# Sequence changes in an antibody Fv modelled against a DsrE family protein

Target, a DsrE family protein from Pseudomonadota: MSKKHAFVVYSGSGETGRVFHALVHAKQALHRGDVAEVYFAAEGTFWPAALAQPDHAMHGLFDDLLRQEVIRGACENCARAFGHAESAGQVCSLISGPQESFGQIDILGLEDAGYRVWLF

Starting Fv, with its heavy chain (HC) and light chain (LC) each numbered sequentially: VH: EVKLVESGGGLVKPGGSLKLSCAASGFTFNEQEMSWVRQTPEKRLEWVVSITPAGLYKYLDSVKGRFTVSRDNARNILYLQMTSLRSEDTAMYFCARENRTSSGISIGMDVWGAGTSVTVSS VL: DVLMTQTPLSLPVSLGDQASISCRSSQTVQYSSGINKLDWFLQKPGQSPKLLIYKASNRASGVPDRFSGSGSGTDFTLKISRVEAEDLGVYYCFQSFKNPYTFGGGTKLEIK

Predicted starting complex, target first:
């Protein structure tokens, strides 16, 4: 029975190792036959545009996950607050969460839906 | 086979309320994103709301605050609670699922119900 | 909002003709990855919409290969190589790139 994993990246541009491990473990989950979803929130909304650049060291890993639709999106409210909404929206979906989570990525809702939630 | 059946439509006066239901069968409902789409009398299609298995929502701005989508994953039912209904809400309401390949690649709204009619009139 | 403009509004054809329907968006519906979030639906008289094409060019399951989709960014085309009677109805394009998701106004394919 496959498991479902949600990887939520909060860490920003100074935390390259955190986003790297989120992406690596998402790829690991796919290789196990599990479901993997990656979300960017808070300062982490920086990453979609940065990782989409072809000369970024992690571009190949990120692009592979994009093609497999593992990258589910970036928090719209966060992306606007940190000035990343236009750039992130060219790479992935901008997501709004429900009113219960104040429009944020609803990590408790992910848990209720049977996801294992991993924060980076 | 995959089947979606809407119900709960009817005639209501402006300001009234209705609750639509969509009974799903033939697929793993709790793994699929679901949507409500309406078709106006002029035959225009309007996306209304989507809800993921995880409860993430997106609403058309004009219905936000008036309509509430919900799902009962144990009973395979999608709901749309409509309040403060207006004449412009008059439409045929369809539920639809968004499908994915076995590898997780999105396909889109591949199965629709037959719809339930909502008329808002004095 | 992303405005989806379809042309023509009505397309009379004879059976066996090629048909071509255009959909233009007011802004891009293509991610930087190249993925176009543009779908095509057919609604036959008295029926609900049926998915024909997703992501601009991929045929949905069970859709005959006489249907093909092309285009990118803001300009998209649906072609039917040899129109059959069961192809008659209204065709809609749909973008799921930016909230709110929007449909085109429709193109009616009819016999003439």
């Amino acid at each position: 029975m496959s498991k479902k994993h949600a990887f939520v990246v909060y860490s920003g541009s100074g935390e390259t190792g955190r986003v790297f491990h989120a992406l690596v473990h998402a790829k690991q989950a796919l290789h196990r036959g599990d479901v993997a979803e990656v979300y960017f929130a808070a300062e982490g909304t920086f990453w979609p545009a940065a990782l989409a650049q072809p000369d970024h060291a992690m571009h190949g890993l990120f692009d592979d996950l994009l093609r497999q639709e593992v990258i589910r999106g970036a928090c719209e409210n966060c992306a606007r607050a940190f000035g990343h909404a236009e750039s992130a929206g060219q790479v992935c979906s901008l997501i709004s969460g429900p009113q219960e989570s104040f429009g944020q990525i609803d990590i408790l809702g992910l848990e209720d839906a049977g996801y294992r939630v991993w924060l980076f | 086979e995959v089947k979606l059946v809407e119900s709960g439509g009817g005639l209501v006066k402006p300001g009234g309320s209705l609750k639509l239901s969509c009974a799903a069968s033939g697929f793993t409902f709790n793994e699929q994103e679901m949507s409500w789409v309406r078709q106006t009398p002029e035959k225009r299609l309007e996306w209304v709301v989507s809800i993921t298995p995880a409860g993430l929502y997106k609403y058309l701005d004009s219905v936000k605050g008036r309509f509430t989508v919900s799902r009962d994953n144990a009973r395979n039912i999608l709901y749309l609670q409509m309040t403060s209904l207006r004449s412009e809400d008059t439409a045929m309401y369809f539920c639809a699922r968004e499908n994915r390949t076995s590898s997780g690649i999105s396909i889109g709204m591949d199965v629709w119900g037959a719809g339930t009619s909502v008329t808002v009139s004095s | 909002d992303v405005l989806m403009t379809q042309t023509p509004l009505s397309l009379p054809v004879s059976l066996g003709d090629q048909a071509s329907i255009s959909c233009r968006s007011s802004q891009t519906v293509q991610y930087s990855s190249g993925i176009n979030k543009l779908d095509w639906f057919l609604q036959k008289p008295g029926q609900s919409p049926k998915l024909l094409i997703y992501k601009a060019s991929n045929r949905a399951s069970g859709v005959p290969d006489r249907f093909s989709g092309s285009g990118s960014g803001t300009d998209f085309t649906l072609k039917i190589s040899r129109v059959e009677a069961e192809d008659l109805g209204v065709y809609y394009c749909f973008q799921s790139f930016k909230n709110p998701y929007t449909f085109g106004g429709g193109t009616k394919l009819e016999i003439k």

All structures and binding effects described here are computed predictions, and none has been measured.

## Design 1

With HC L56→V, HC Y57→G, LC Y31→R and LC S32→Y, the Fv is expected to be a weaker binder than its parent, the starting sequence.

Both HC changes remove bulk from CDR-H2. HC L56 rests against target Y39 and HC Y57 against target P98, whereas valine and glycine only graze the surface. In CDR-L1, LC R31 stays against target V91 and C92 and hydrogen bonds to S93 and the G89 backbone. LC Y32 keeps a backbone bond to target Q90 and lies against A52, Q90 and V91. The lost CDR-H2 packing may outweigh these additions, although no change is isolated. The parent is kept.

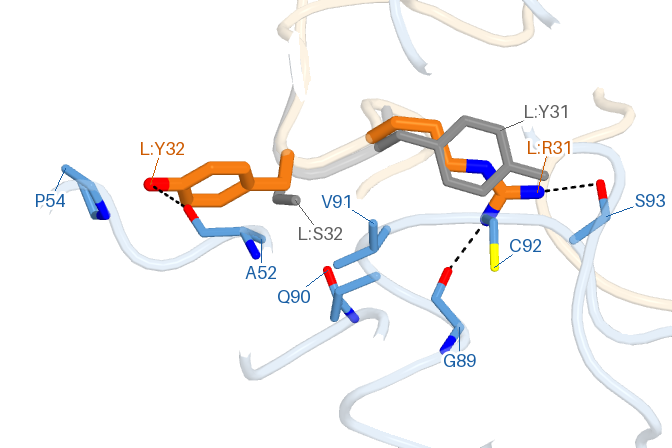
LC Y31→R and LC S32→Y near target Q90, V91, C92 and S93, with old side chains in gray, new ones in orange and target residues in blue. These views use one predicted model apiece and draw its polar contacts as dashes; only those that persist from model to model count as bonds in the text.

## Design 2

HC I105→R and LC F97→H together leave predicted binding about the same.

In CDR-H3, arginine lies along target Q68 and E69 much as isoleucine does, without forming a salt bridge. In CDR-L3, LC F97 only brushes target G89, while histidine settles against Q90. This modest addition brings no evident benefit, and neither change is retained.

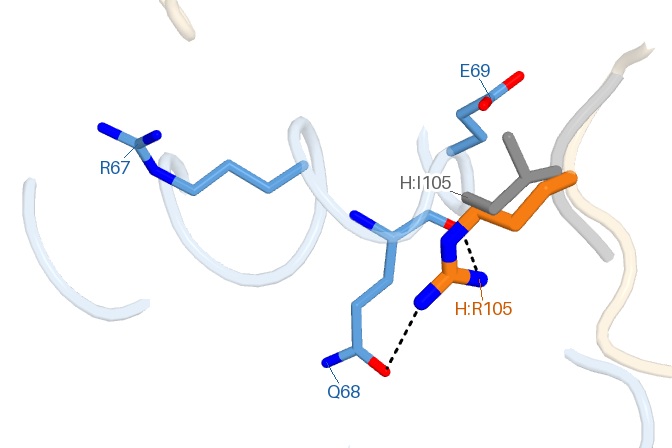
HC I105→R beside target R67, Q68 and E69.

## Design 3

Pairing HC I105→R with LC Q30→E gives what is expected to be a stronger binder.

HC R105 now hydrogen bonds to target Q68 as well as lying against it. LC position 30, in CDR-L1, has no lasting target contact before or after. Elsewhere the interface rearranges: HC K64 forms a salt bridge with target E76, LC K37 forms one with target E69, and LC I35 meets target R67. HC Y57 leaves target P98, and LC Y31 leaves target V91 and C92.

Because the same arginine brings no gain in design 2, LC E30 may act indirectly, alone or with it, perhaps by repositioning CDR-L1. This design becomes the parent.

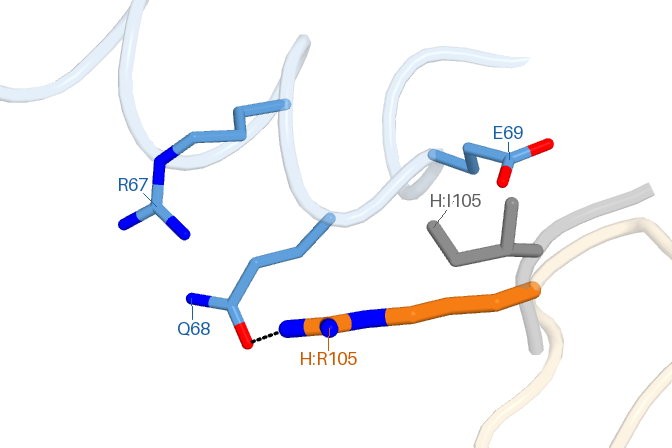
HC I105→R with target R67, Q68 and E69.

## Design 4

A much weaker binder is expected from HC Y57→I, HC R105→N, LC S32→K and LC F97→R.

In the parent, HC Y57 lies over target S96 and G97 and hydrogen bonds to both backbones. Isoleucine keeps only the main-chain bond to S96. HC N105 loses the bond to target Q68 and makes only glancing contact. LC S32 bonds to target D63 and fits against L66 and R67, while the longer lysine gives up these contacts. LC R97 gains bonds to the target G89 and Q90 backbones, apparently too little to offset losses in the other loops. The changes are discarded.

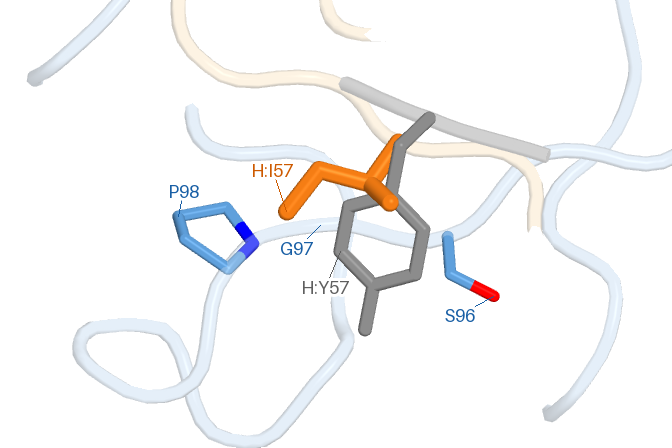
HC Y57→I beside target S96, G97 and P98.

## Design 5

The single change HC R105→T is expected to make neither a stronger nor a weaker binder.

Threonine loses the hydrogen bond to target Q68 but sits against both Q68 and E69, and LC S32 gains a bond to the target D63 backbone. Neither the charge nor the length of arginine appears essential here. The parent keeps HC R105.

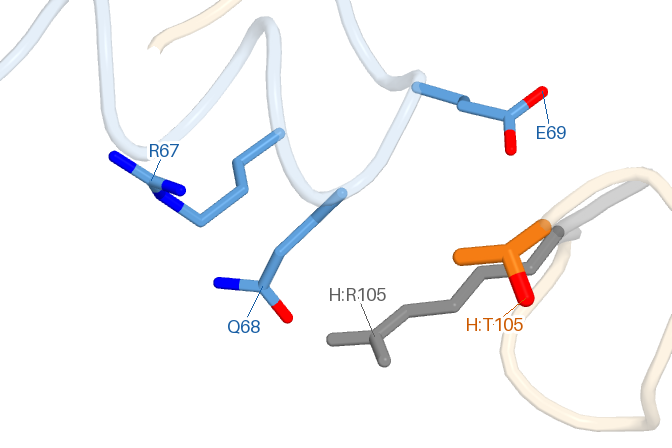
HC R105→T next to target R67, Q68 and E69.

## Design 6

HC Y57→F combined with LC Y31→L is expected to yield a weaker binder.

Phenylalanine keeps the main-chain bond to target S96 and covers S96, G97 and P98. However, it lacks the tyrosine hydroxyl, and the bond to the G97 backbone disappears. LC Y31 rests on target L66 and bonds to the I71 backbone, whereas leucine merely skims V91. Target E69 also loses a hydrogen bond from HC S106 and its salt bridge with LC K37. The lost polar contacts are a plausible cause, though the two changes cannot be separated. Both tyrosines stay.

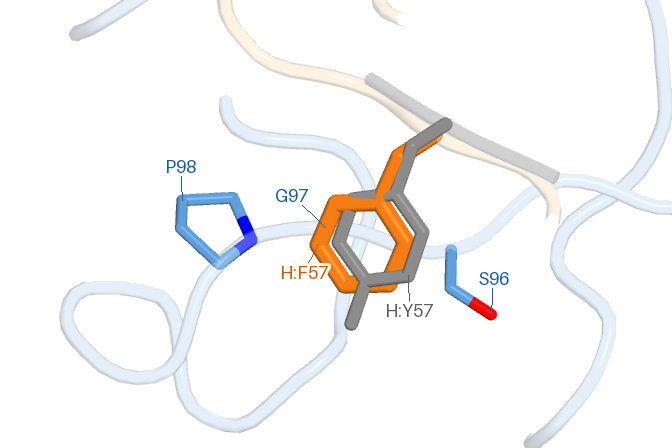
HC Y57→F over target S96, G97 and P98.

## Design 7

With HC A54→M alone, the Fv is expected to be a weaker binder.

This CDR-H2 alanine touches target L110, and methionine extends the contact to A113 and Y115. New hydrogen bonds also link HC K58 to target S93 and LC S32 to the target D63 backbone. These gains do not explain the decline, but they show that a broader hydrophobic contact need not improve a design. Alanine is kept.

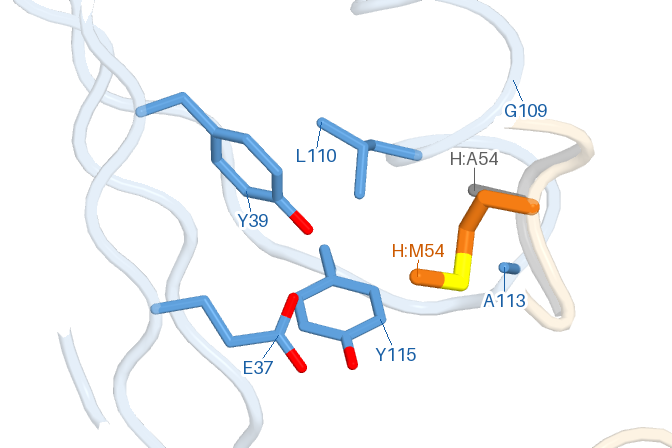
HC A54→M near target L110, A113 and Y115.

## Design 8

HC R105→Q leaves the expected binding strength essentially unchanged.

Glutamine replaces the arginine's contacts at target Q68 with hydrogen bonds to the R67 and Q68 backbones. As with threonine, this suggests that the end of the target helix accepts several side chains, whether they pack or hydrogen bond. The parent is unchanged.

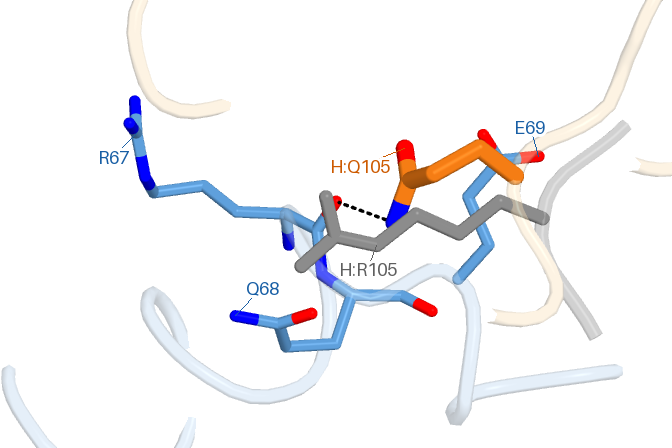
HC R105→Q alongside target R67, Q68 and E69.

## Design 9

LC I35→L on its own is expected to produce a stronger binder.

In CDR-L1, isoleucine contacts target R67, while leucine reaches both R67 and E69. HC K58 also gains a hydrogen bond to target S93. The two side chains are isomers, so shape is the likely difference: branching farther from the backbone may suit the aliphatic stems of these charged residues. LC L35 is carried forward in the new parent.

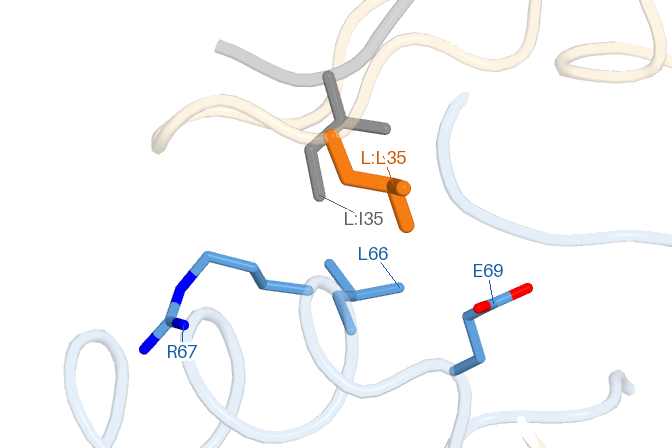
LC I35→L against target L66, R67 and E69.

## Design 10

Introducing HC A54→N is expected to make a far weaker binder.

Asparagine touches target L110 just as alanine does, and in CDR-L3, LC K98 loses its hydrogen bond to target Q90. The amide gains no polar partner beside the leucine, but the contacts do not account well for so large a decline. The change is dropped from this parent.

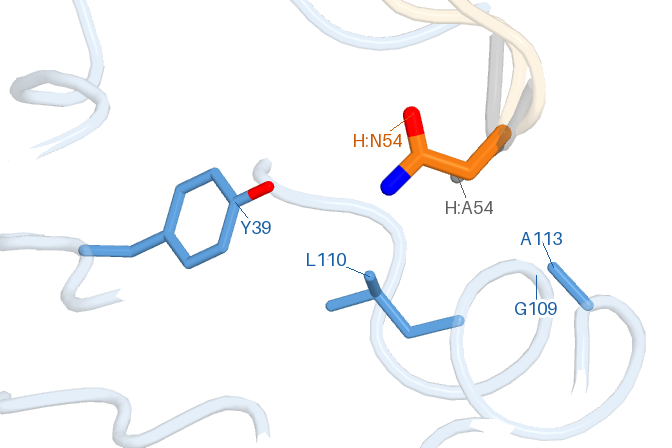
HC A54→N near target Y39, L110 and A113.

## Design 11

The Fv carrying HC L56→Q, HC Y57→N, HC K58→I and HC G104→M is expected to be a weaker binder.

HC L56 fits against target Y39 and I105, a hydrophobic surface that glutamine meets only loosely. HC N57 retains the main-chain bond to target S96 but loses the ring's packing and the bond to G97. Isoleucine cannot replace the hydrogen bond from HC K58 to target S93. In CDR-H3, HC M104 firms up a faint contact with target V35. As in design 1, a looser CDR-H2 probably dominates, and none of the changes is kept.

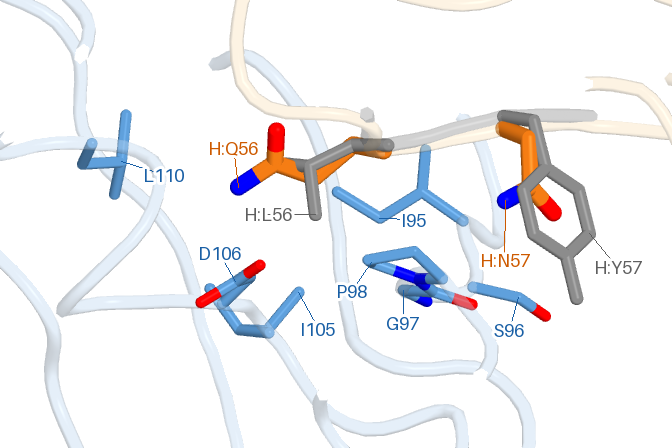
HC L56→Q and HC Y57→N near target S96, G97, I105 and L110.

## Design 12

Together, HC E31→N, HC Y57→F, LC Y31→D and LC S33→K give a design expected to be a much weaker binder.

HC N31 gives CDR-H1 a new hydrogen bond to target K4, while HC F57 again lacks the bond to the target G97 backbone. LC D31 gives up the tyrosine's contact with target L66. LC K33 trades the serine's hydrogen bond to target R67 for a salt bridge with D63 and contact with both residues. Meanwhile, LC L35 comes away from target R67, and HC R105 sits near that residue's positive charge. A poorer fit around this helix may outweigh the new polar contacts. The parent stands.

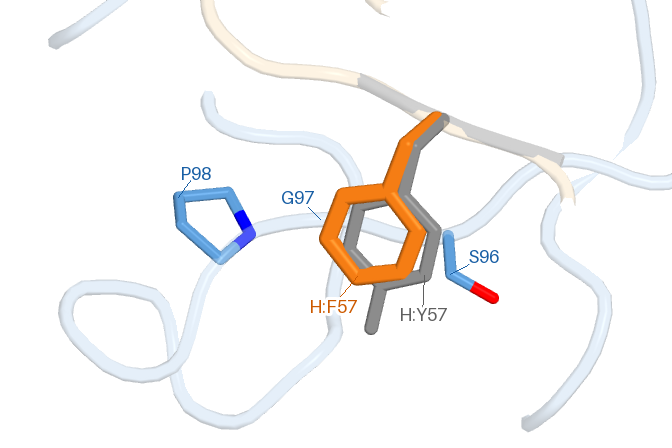
HC Y57→F beside target S96, G97 and P98.

## Design 13

For HC Y57→K, HC S102→F, HC S103→T and HC R105→N, the expected result is a far weaker binder.

HC K57 reaches target P98 and forms a salt bridge with E100, but abandons the bonds to the S96 and G97 backbones. In CDR-H3, HC F102 finds no stable partner, and HC T103, like the serine, makes only slight contact. HC N105 remains against target Q68. The bond from LC K98 to target Q90 is also lost. The CDR-H2 backbone pairing is a likely part of the cost, although the CDR-H3 changes may contribute. None is adopted.

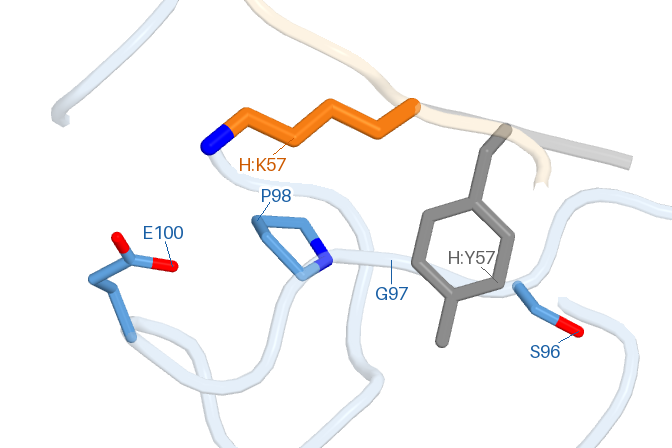
HC Y57→K with target S96, G97, P98 and E100.

## Design 14

Combining HC R100→Y and LC Y31→F is expected to give a weaker binder.

Tyrosine removes a positive charge that CDR-H3 holds near target R72, and HC G104 gains a backbone hydrogen bond to that residue. However, the salt bridge from HC E33 to target R72 is lost. LC F31 keeps the contact with target L66 and adds V91, but has no hydroxyl to offer. Relieving a repulsion may not pay when a neighboring ion pair goes with it, though either change could be responsible. The parent is retained.

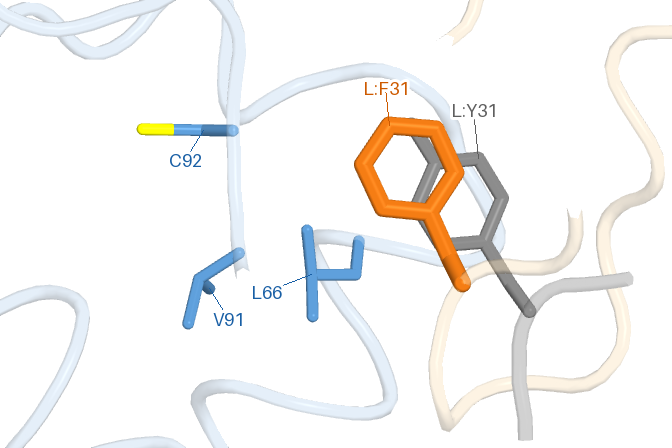
LC Y31→F near target L66, V91 and C92.

## Design 15

With HC T52→D, HC A54→N, LC F97→H and LC N99→Q, the Fv is expected to be a stronger binder.

Neither CDR-L3 position has a lasting target contact in the parent. Now LC H97 rests on target V91, and LC Q99, one methylene longer than asparagine, bonds to the target L94 backbone. In CDR-L1, LC Y31 regains its bond to the target I71 backbone. LC S32 exchanges its bond to target D63 for one to the R67 backbone and meets L66. LC K37 loses its salt bridge with target E69.

HC D52 loses the threonine's faint contact with target R72, and HC N54 still touches target L110. Since asparagine alone is strongly unfavorable in design 10, its effect either depends on its neighbors or is outweighed here. The added LC contacts may explain the gain, but no change is isolated. All four are kept.

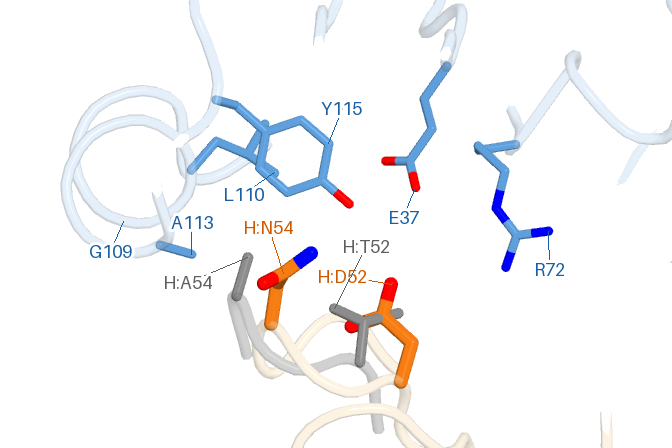
HC A54→N and HC T52→D near target R72, L110, A113 and Y115.

## The best design and what the target favors

Design 15 is the best overall and is expected to be a far stronger binder than the starting Fv, with a confidently modelled interface. It carries HC T52→D, A54→N and I105→R, and LC Q30→E, I35→L, F97→H and N99→Q.

Final sequence: VH: EVKLVESGGGLVKPGGSLKLSCAASGFTFNEQEMSWVRQTPEKRLEWVVSIDPNGLYKYLDSVKGRFTVSRDNARNILYLQMTSLRSEDTAMYFCARENRTSSGRSIGMDVWGAGTSVTVSS VL: DVLMTQTPLSLPVSLGDQASISCRSSQTVEYSSGLNKLDWFLQKPGQSPKLLIYKASNRASGVPDRFSGSGSGTDFTLKISRVEAEDLGVYYCFQSHKQPYTFGGGTKLEIK

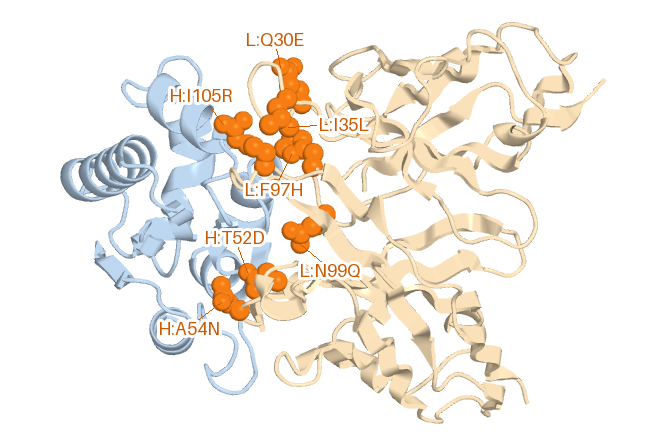
The final complex, with the target in pale blue, the binder in pale orange and side chains that differ from the start as orange spheres.

Around target D63 to R72, the predictions favor a close-fitting CDR-L1, with tyrosine at LC 31, small hydrogen-bonding serines at LC 32 and 33, and leucine over isoleucine at LC 35. Target E69 pairs with LC K55 and HC S106, while target R72 and E76 find opposite charges in HC E33 and HC K64. HC 105 is permissive, accepting arginine, threonine or glutamine.

Along target Q90 to G97, the predictions favor contact with the exposed backbone, supplied by HC Y57 and LC Q99, with LC H97, K98 and Y101 engaging V91, Q90 and S93. Target Y39 appears to suit the hydrophobic HC L56.

The predictions argue against replacing HC Y57, LC Y31 or HC L56: every design that does so fares worse, although always with other changes present. They also disfavor methionine or asparagine as a lone change at HC 54, and adding bulk or salt bridges at the expense of existing backbone hydrogen bonds and close packing.